# Designing a minibinder for an armadillo repeat protein

The target is the Armadillo repeat-containing domain-containing protein from Pierini, possibly a single domain of it.

Target sequence: MFSSLSYLKKHTPENGTDRESYLSVLVDEYLNSNSVDAKCQVLANLANFAYDPINYVFIRDVGVYDIFLYVIKNEANSQLLHFAAAGICNLCSDPLNVDYLMKHDGVKPLENLLTSTHSETVADVITTFIQIYNNTSISNDSQRPRKSHEQDAVKQVSLHCSQ

Starting binder, 75 residues: MSLRERMRRLRRLIEEVERMVERRRDRGDGDDLDDFFFHILEYAWETLEEYEDEEAKERLLEAILDAAELFLRRR

Modelled complex:
């Protein structure tokens, strides 16, 4: 299995970005795999890296977050959906990752997962929505008003969906 | 604090949140975020009652308790 940290450290360049290199290998493994079981193992590992805030920059930069978003938007396999939702839940403890989710249209696919029969998936989605609420309510209580571009984008999307 | 005690506390907090959302609506101060938050708490309660996995229960319960307490303090 090429997903272990020990393997990555053996092949990491001396310049010290072990986590970024390891995550890049896992992203390549995920994208190139033809096996649902292999995809599930890699995605579970990726979701576990989303638990530690020190990895958030790398998770955004090497495309791990984009894999989670793709899975919740496009996959039907319940294990893949579970691990992607867990990864997003872990990431959304940070307001920057909540903003990322919102900007990349992740809320509606998560909402659809509330009907999942897998209780851990539902719990992760609920927790993510609480994190979204906390991020939004804290911004509203701050003395920093929202930008007009954000308001215009919401109005544009709402008008488009009403057609 | 035991899991059972925290679950009971959460139920009381959800009832307080419902009353506060209703009061804000009656004053004309309600918004969609209040309704969204209350519906999420109700969904969470139903999910927690169905859980057999205590670790998953603990994680969700902790997040929900903190969120409900913050809601009640700010409004």
């Amino acid at each position: 299995m090429f997903s272990s940290l020990s393997y990555l450290k053996k092949h990491t360049p001396e310049n010290g970005t072990d986590r970024e290199s390891y995550l890049s290998v896992l992203v390549d493994e995920y994208l190139n795999s033809n096996s649902v079981d292999a995809k599930c193992q890699v995605l579970a590992n990726l979701a576990n890296f989303a638990y530690d805030p020190i990895n958030y920059v790398f998770i955004r930069d090497v495309g791990v977050y984009d894999i989670f978003l793709y899975v919740i938007k496009n996959e039907a396999n319940s294990q893949l959906l579970h691990f992607a939702a867990a990864g997003i839940c872990n990431l959304c403890s940070d307001p920057l990752n909540v903003d990322y989710l919102m900007k990349h249209d992740g809320v509606k696919p998560l909402e659809n997962l509330l009907t999942s029969t897998h209780s851990e998936t539902v719990a992760d989605v609920i927790t993510t929505f609480i994190q979204i609420y906390n991020n939004t309510s804290i911004s509203n209580d701050s003395q920093r008003p929202r930008k007009s571009h954000e308001q215009d984008a919401v109005k544009q999307v709402s008008l488009h969906c009403s057609q | 604090m035991s899991l059972r005690e925290r679950m009971r506390r959460l139920r009381r907090l959800i009832e307080e949140v419902e009353r506060m959302v209703e009061r804000r609506r009656d004053r004309g101060d309600g918004d969609d975020l209040d309704d969204f938050f209350f519906h999420i708490l109700e969904y969470a309660w139903e999910t927690l009652e169905e859980y057999e996995d205590e670790e998953a229960k603990e994680r969700l319960l902790e997040a929900i308790l903190d969120a409900a307490e913050l809601f009640l303090r700010r409004r």

All the structures and binding effects described here are computer predictions, not laboratory measurements.

Candidate 1. With the starting binder as the template, the mutations are F to Y at position 37 in helix 2, and L to R at 60 and I to V at 64 in helix 3. F37 rests against the target's Y133, L60 against its A123 and I126, and I64 against its I130. The modelled interface deteriorates, and no reliable docking emerges. Placing a charge among nonpolar side chains at 60 is a plausible cause, though the mutations cannot be separated.

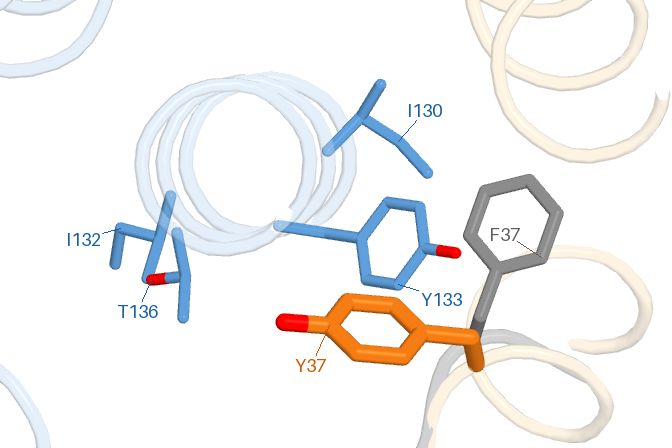
F to Y at binder position 37 near target Y133, overlaid on the earlier pose, with the old side chain gray, the new one orange and target residues blue. These views use one predicted model apiece and draw its polar contacts as dashes; the text follows the consensus of the predictions, so the two can differ.

Candidate 2. The binder changes from F to P at position 36, L to T at 60 and F to N at 71. F36 lies against target F129 and Y133, L60 covers A123 and I126, and F71 meets Y133. This is expected to be a much weaker binder, with no dependable placement. Each mutation removes hydrophobic surface, and proline may also distort helix 2.

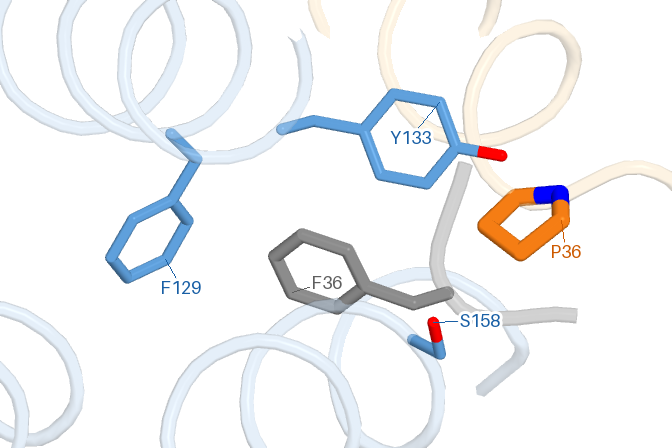
F to P at position 36, with target F129 and Y133.

Candidate 3. The mutations are F to Y at position 36, Y to W at 51 and D to L at 53. F36 touches target F129 and Y133. In the binder's loop, Y51 touches S119 and A123 and hydrogen-bonds to the S119 backbone, while D53 sits near the similarly charged E120. The modelled interface deteriorates and the docking becomes uncertain. Any relief of charge repulsion may be outweighed by a buried hydroxyl at 36 or a bulkier ring at 51.

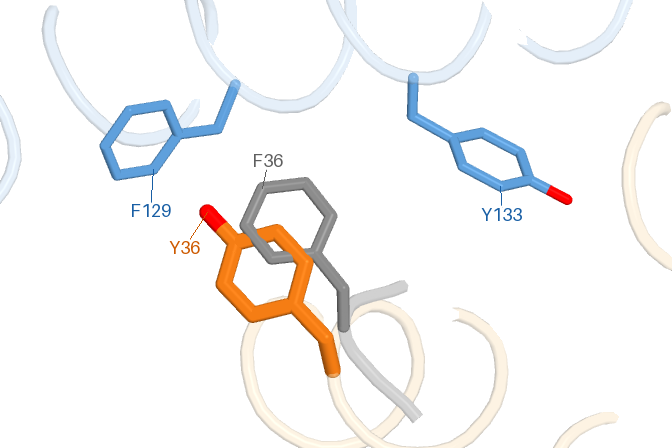
F to Y at position 36, overlaid on the earlier pose beside target F129 and Y133.

Candidate 4. Helix 2 takes F to L at position 37, which contacts target Y133, and E to R at 46, which has no lasting partner. The result is expected to be a stronger binder and becomes the template. L37 keeps the Y133 contact, R46 hydrogen-bonds to the backbone of target C161, and binder F36 gains target I132. Arginine's long reach and hydrogen-bond donors may explain the gain, but leucine could contribute too.

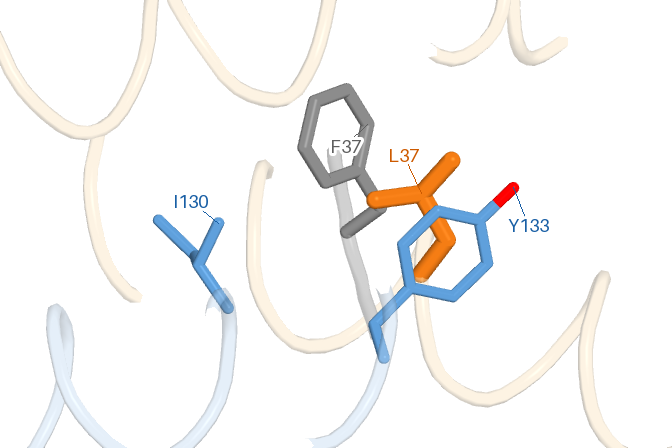
F to L at position 37, with target I130 and Y133.

Candidate 5. Next come H to L at position 39, which lies against target S158, C161 and S162, and L to A at 48, which makes no consistent target contact. The modelled interface deteriorates sharply, leaving no trustworthy arrangement. Histidine may suit this serine-rich patch better than leucine, and trimming L48 could loosen the binder's own fold.

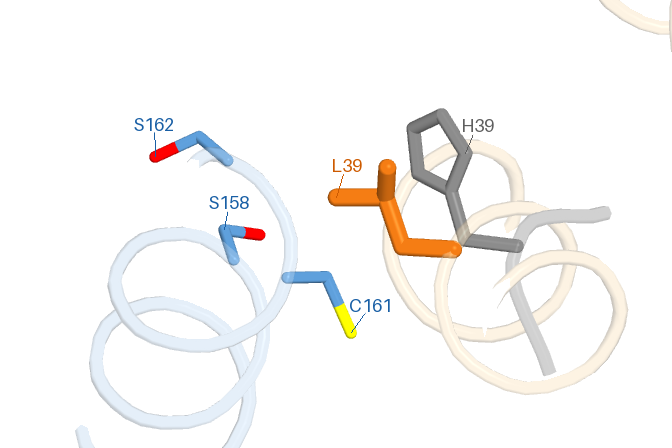
H to L at position 39, with target S158, C161 and S162.

Candidate 6. This one combines F to K at position 36, R to V at 46 and E to Q at 55. F36 nestles among target F129, I132, Y133, V154 and V157, R46 bonds to the C161 backbone, and E55 has no regular partner. A much weaker binder is expected, and its position is unresolved. Lysine would bring a charge into a hydrophobic pocket, while valine's side chain cannot hydrogen-bond.

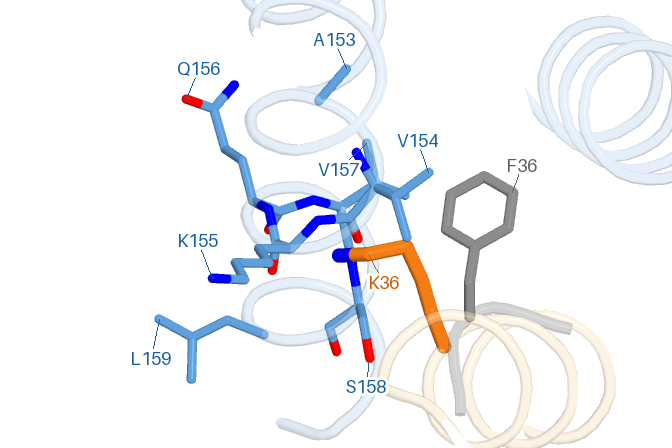
F to K at position 36, overlaid on the earlier pose near target V154, V157 and S158.

Candidate 7. The mutations are L to Q at position 33, I to M at 40 and Y to N at 51. L33 touches target Y133, T136 and S137, I40 touches F129 and I130, and Y51 leans on S119 and bonds to its backbone. The modelled interface deteriorates badly, with no convincing docking. Two hydrophobic side chains give way to polar ones, which probably costs packing, and methionine may fit differently from branched isoleucine.

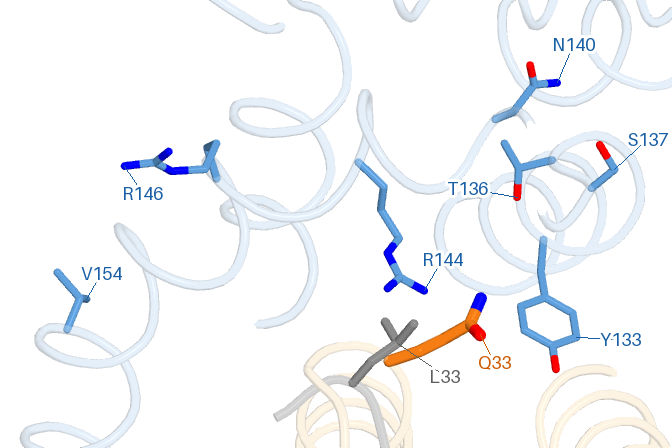
L to Q at position 33, with target Y133, T136 and S137.

Candidate 8. The binder takes T to K at position 47, Y to M at 51 and L to E at 70. T47 contacts target I126, Y51 packs and hydrogen-bonds at S119, and L70 grazes N134. This is expected to be a much stronger binder, and it becomes the template. K47 lies against target V122, M51 keeps the S119 packing without the hydrogen bond, and E70 has no stable partner. Binder F71 loses its packing against Y133. The long, flexible side chains at 47 and 51 may fit this edge better, although the contacts hardly explain so large a gain.

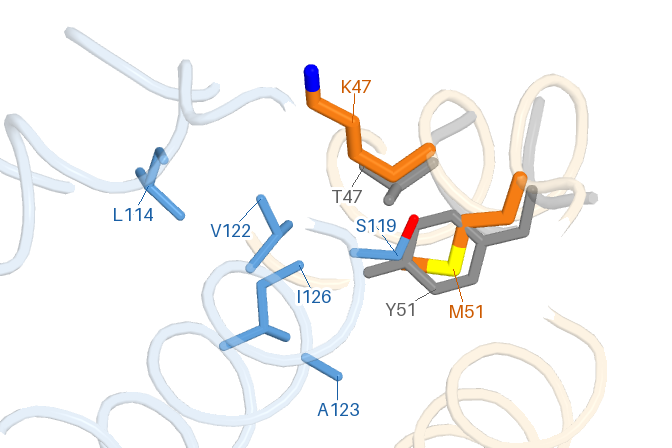
Y to M at position 51 and T to K at 47, with target S119, V122 and I126.

Candidate 9. The mutations are D to P at position 32, Y to F at 43 and M to F at 51. D32 forms a salt bridge with target K155, Y43 touches L114, I126 and C161 and hydrogen-bonds to the L114 backbone, and M51 touches S119. The modelled interface is about as good as before, and the template stays. P32 only brushes target V154, F43 retains the ring's packing, and F51 reaches both S119 and V122. The lost polar contacts may be dispensable, or the added packing may offset them.

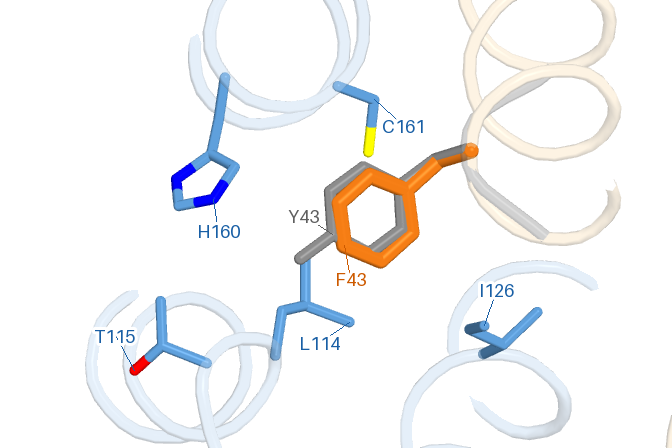
Y to F at position 43, with target L114, I126 and C161.

Candidate 10. Here Y goes to N at position 43, the ring against target L114, I126 and C161, and R goes to E at 59, which in this template forms a salt bridge with target D124. The modelled interface deteriorates greatly. The binder shifts, N43 finds no lasting contact, and E59 sits near the like charge of target E120. Binder K47 gains a bond to the target's S116 backbone, but the D32 bridge to K155 breaks. Both the missing ring and the reversed charge probably hurt.

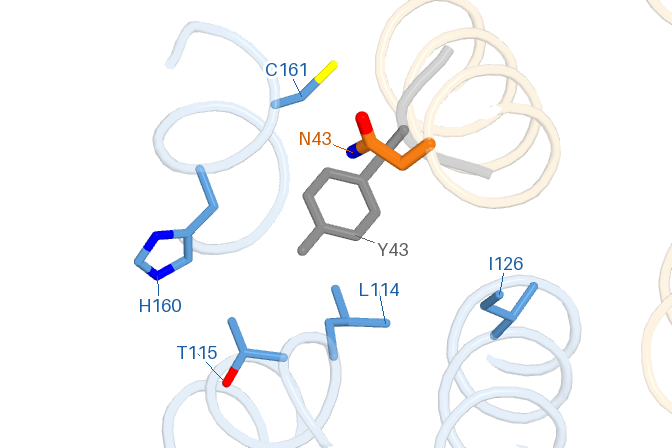
Y to N at position 43, with target L114, I126 and C161.

Candidate 11. Helix 2 receives F to K at position 36, I to M at 40 and R to K at 46. F36 fills the target pocket around F129 and V157, I40 touches F129, and R46 bonds to the C161 backbone. It is expected to be a far weaker binder and has no clear placement. As in candidate 6, lysine in the hydrophobic pocket is the leading suspect, though again it does not come alone.

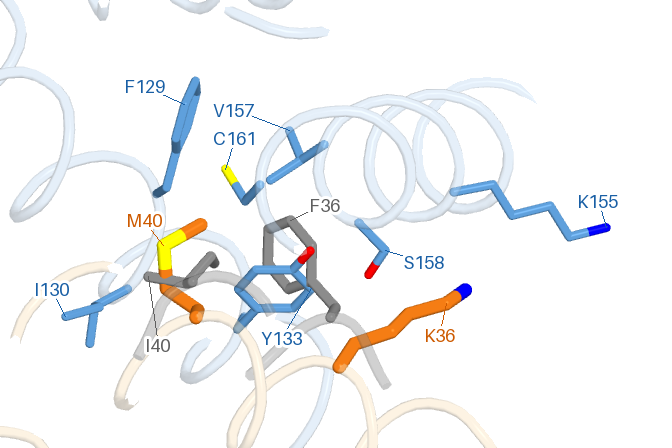
F to K at position 36 and I to M at 40, with target F129, Y133 and V157.

Candidate 12. The mutations are L to V at position 33, M to Q at 51 and R to N at 75. L33 contacts target Y133, T136, S137, R146 and V154, M51 rests on S119, and R75 skims Y133. The modelled interface deteriorates markedly. V33 loses S137, Q51 hardly reaches S119, and N75 has no firm contact. Reduced packing at 33 and 51 may be responsible, despite gains elsewhere, such as binder I40 meeting target V157.

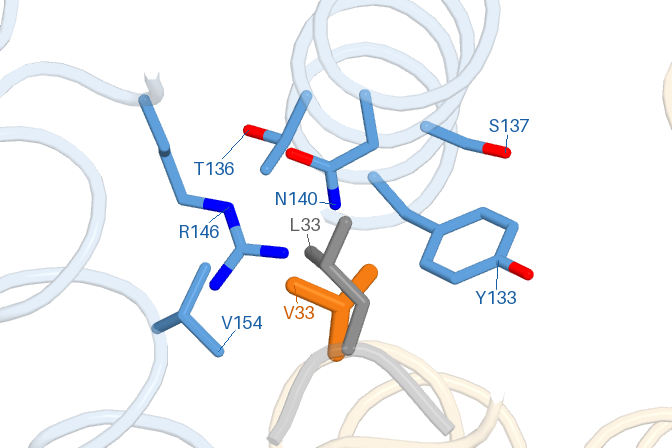
L to V at position 33, with target Y133, T136 and S137.

Candidate 13. This candidate has L to Q at position 33, K to F at 47 and A to R at 56. L33 sits in the target patch around Y133 and T136, K47 touches V122, and A56 touches S119 and E120. The prediction is a much weaker binder. Q33 hydrogen-bonds to T136 but keeps only V154 as a packing partner. F47 spreads over S119, V122, A123 and I126, and R56 forms a salt bridge with E120, while binder M51 loses S119 and R59 loses D124. The new contacts seem not to repay those they displace.

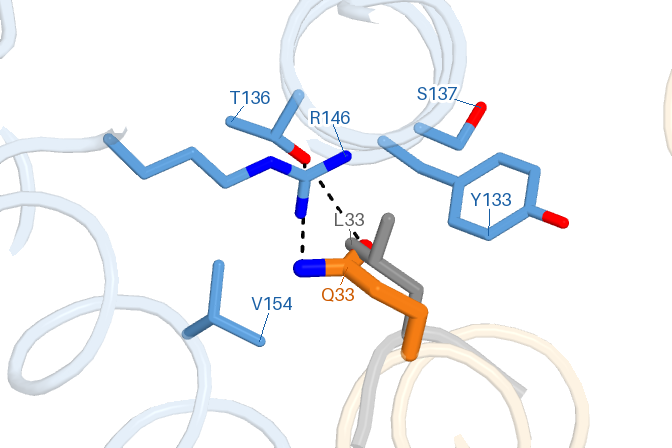
L to Q at position 33, with target Y133, T136 and V154.

Candidate 14. The mutations are R to Q at position 24 in helix 1, A to V at 56 in helix 3 and R to N at 75. R24 has no persistent target contact, A56 meets target S119 and E120, and R75 just reaches Y133. The modelled interface improves, making this the template. V56 keeps the same partners, while Q24 and N75 make no steady contacts. Binder D34 gains a hydrogen bond to Y133, and D31 loses a salt bridge with target R146. Valine may fill its space more snugly, but the contacts do not single out a cause.

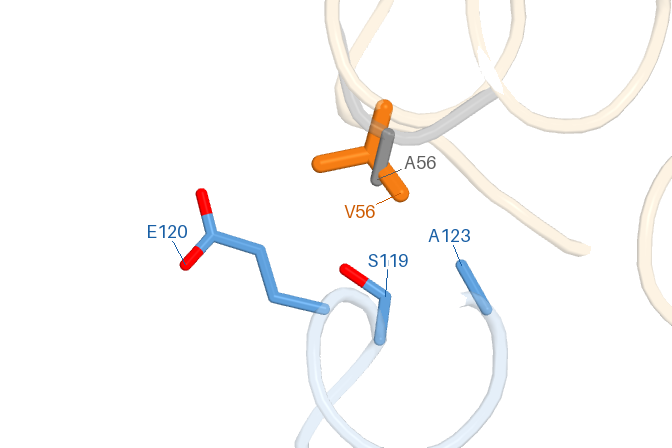
A to V at position 56, with target S119, E120 and A123.

Candidate 15. The binder changes from H to L at position 39, R to F at 46 and F to I at 71. H39 lies against target S158 and S162, R46 bonds to the C161 backbone, and F71 lightly touches Y133. This is expected to be a much weaker binder. L39 contacts target V154 instead, F46 has no stable partner, and I71 packs against Y133. Binder D32 also loses its bridge to K155. Helix 2 seems to need its polar side chains along this stretch of the target.

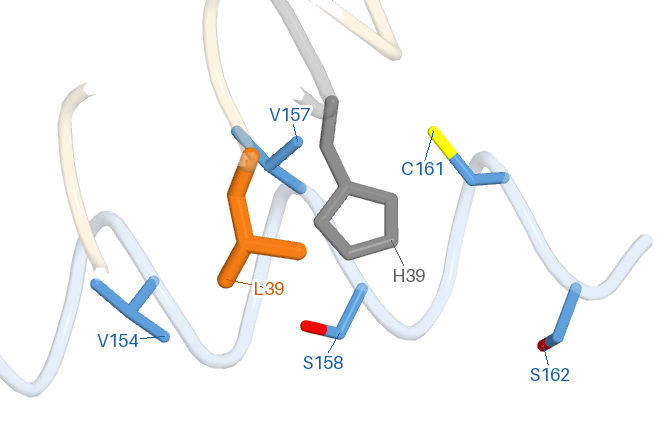
H to L at position 39, with target V154, S158 and S162.

Candidate 16. The mutations are F to I at position 36, Y to F at 43 and A to V at 44. F36 occupies the target's F129 pocket, Y43 packs and hydrogen-bonds at L114, and A44 faces I126. The modelled interface deteriorates severely, and no docking is credible. Since candidate 9 tolerates F43, suspicion falls on the lost ring at 36 or crowding at 44.

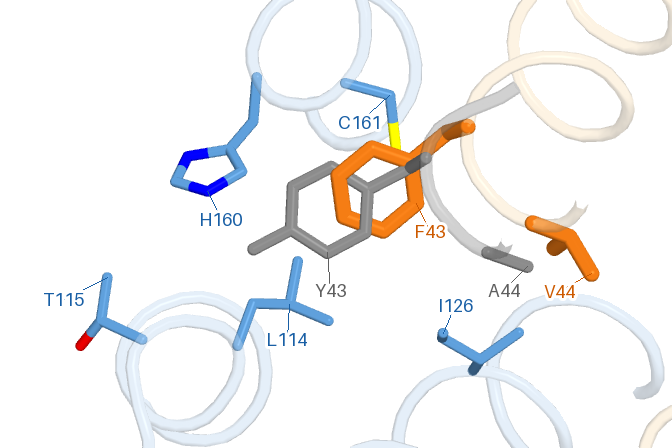
Y to F at position 43 and A to V at 44, with target L114, I126 and C161.

Candidate 17. Now D goes to E at position 32, which forms the salt bridge with target K155, and D goes to Y at 35, which grazes S158. Predicted binding is essentially unchanged, so the template stays. E32 touches K155 without the bridge, Y35 still only grazes S158, and binder I64 loses target I130. Together with candidate 9, this suggests the bridge is optional.

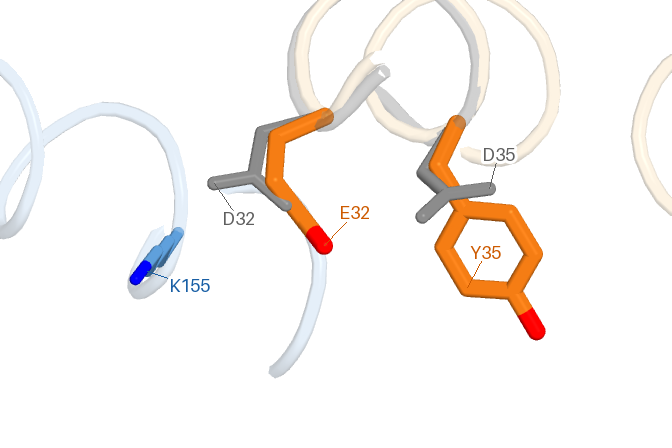
D to E at position 32 and D to Y at 35, with target K155.

Candidate 18. The mutations are I to E at position 40, against target F129, and A to M at 44, against I126. A far weaker binder is expected, with no reliable placement. Glutamate would bury a charge on a nonpolar surface, and methionine may be too large for alanine's space.

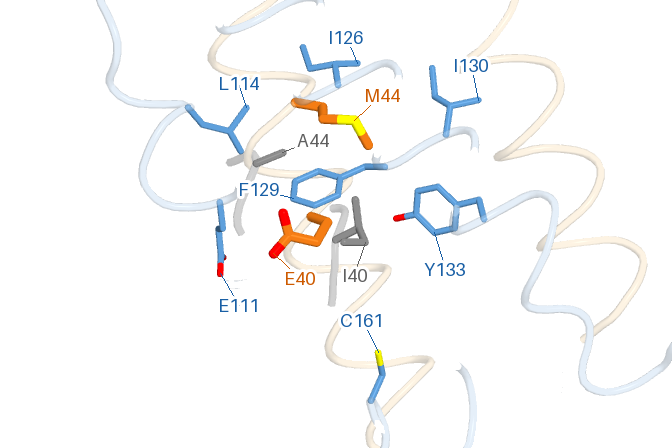
I to E at position 40 and A to M at 44, with target I126, F129 and I130.

Candidate 19. The binder takes A to M at position 44, A to Y at 67 and F to M at 71. A44 touches target I126, A67 touches I130, and F71 brushes Y133. The modelled interface deteriorates steeply and the docking is again uncertain. Enlarging these close-fitting alanines probably holds the helices away from the target.

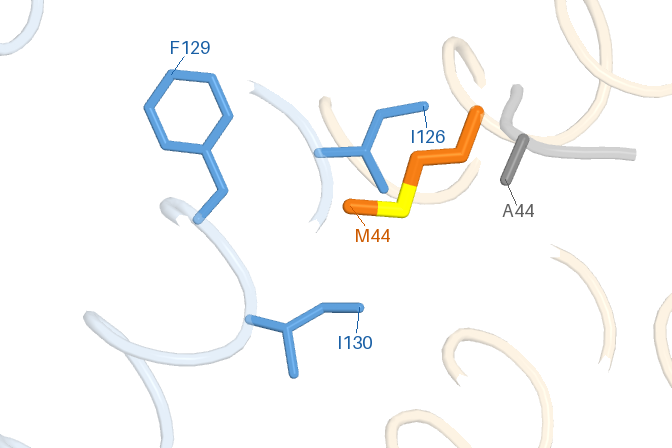
A to M at position 44, with target I126, F129 and I130.

The best design is candidate 14, which also carries the mutations of candidates 4 and 8. It has a confidently modelled interface and is expected to be a much stronger binder than the starting design.

Final binder sequence: MSLRERMRRLRRLIEEVERMVERQRDRGDGDDLDDFLFHILEYAWRKLEEMEDEEVKERLLEAILDAAEEFLRRN

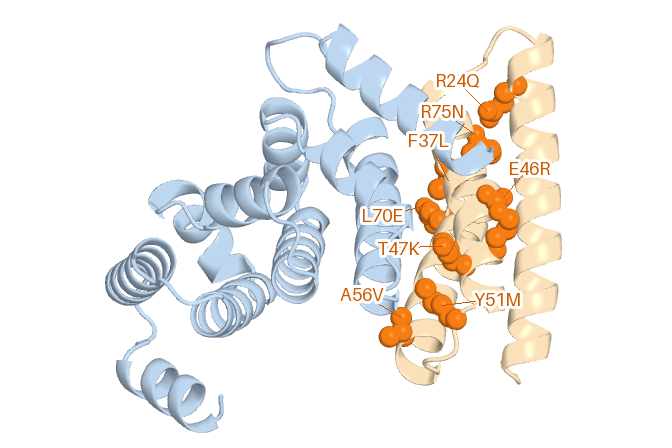
The final complex, with the target pale blue, the binder pale orange and side chains that differ from the start as orange spheres.

The predictions favor a hydrophobic face on binder helices 2 and 3, laid against the target's I126, F129, I130 and Y133. They favor phenylalanine in the pocket at binder position 36, an aromatic ring at 43, and leucine or isoleucine at 33, 37, 40, 60 and 64. Small alanines suit 44 and 67.

Around that core, the models prefer binder H39 beside the target's S158 and S162, R46 reaching the C161 backbone, and R59 facing acidic E120 or D124. Binder K47, M51 and V56 suit the edge formed by target S119, E120 and V122, while positions 32 and 35 appear more forgiving.

The predictions disfavor charges in the hydrophobic core, bulk at the alanines, smaller or polar side chains at 33, leucine at 39 and an acid at 59. Every candidate changes several residues at once, so each of these preferences is an inference from combinations.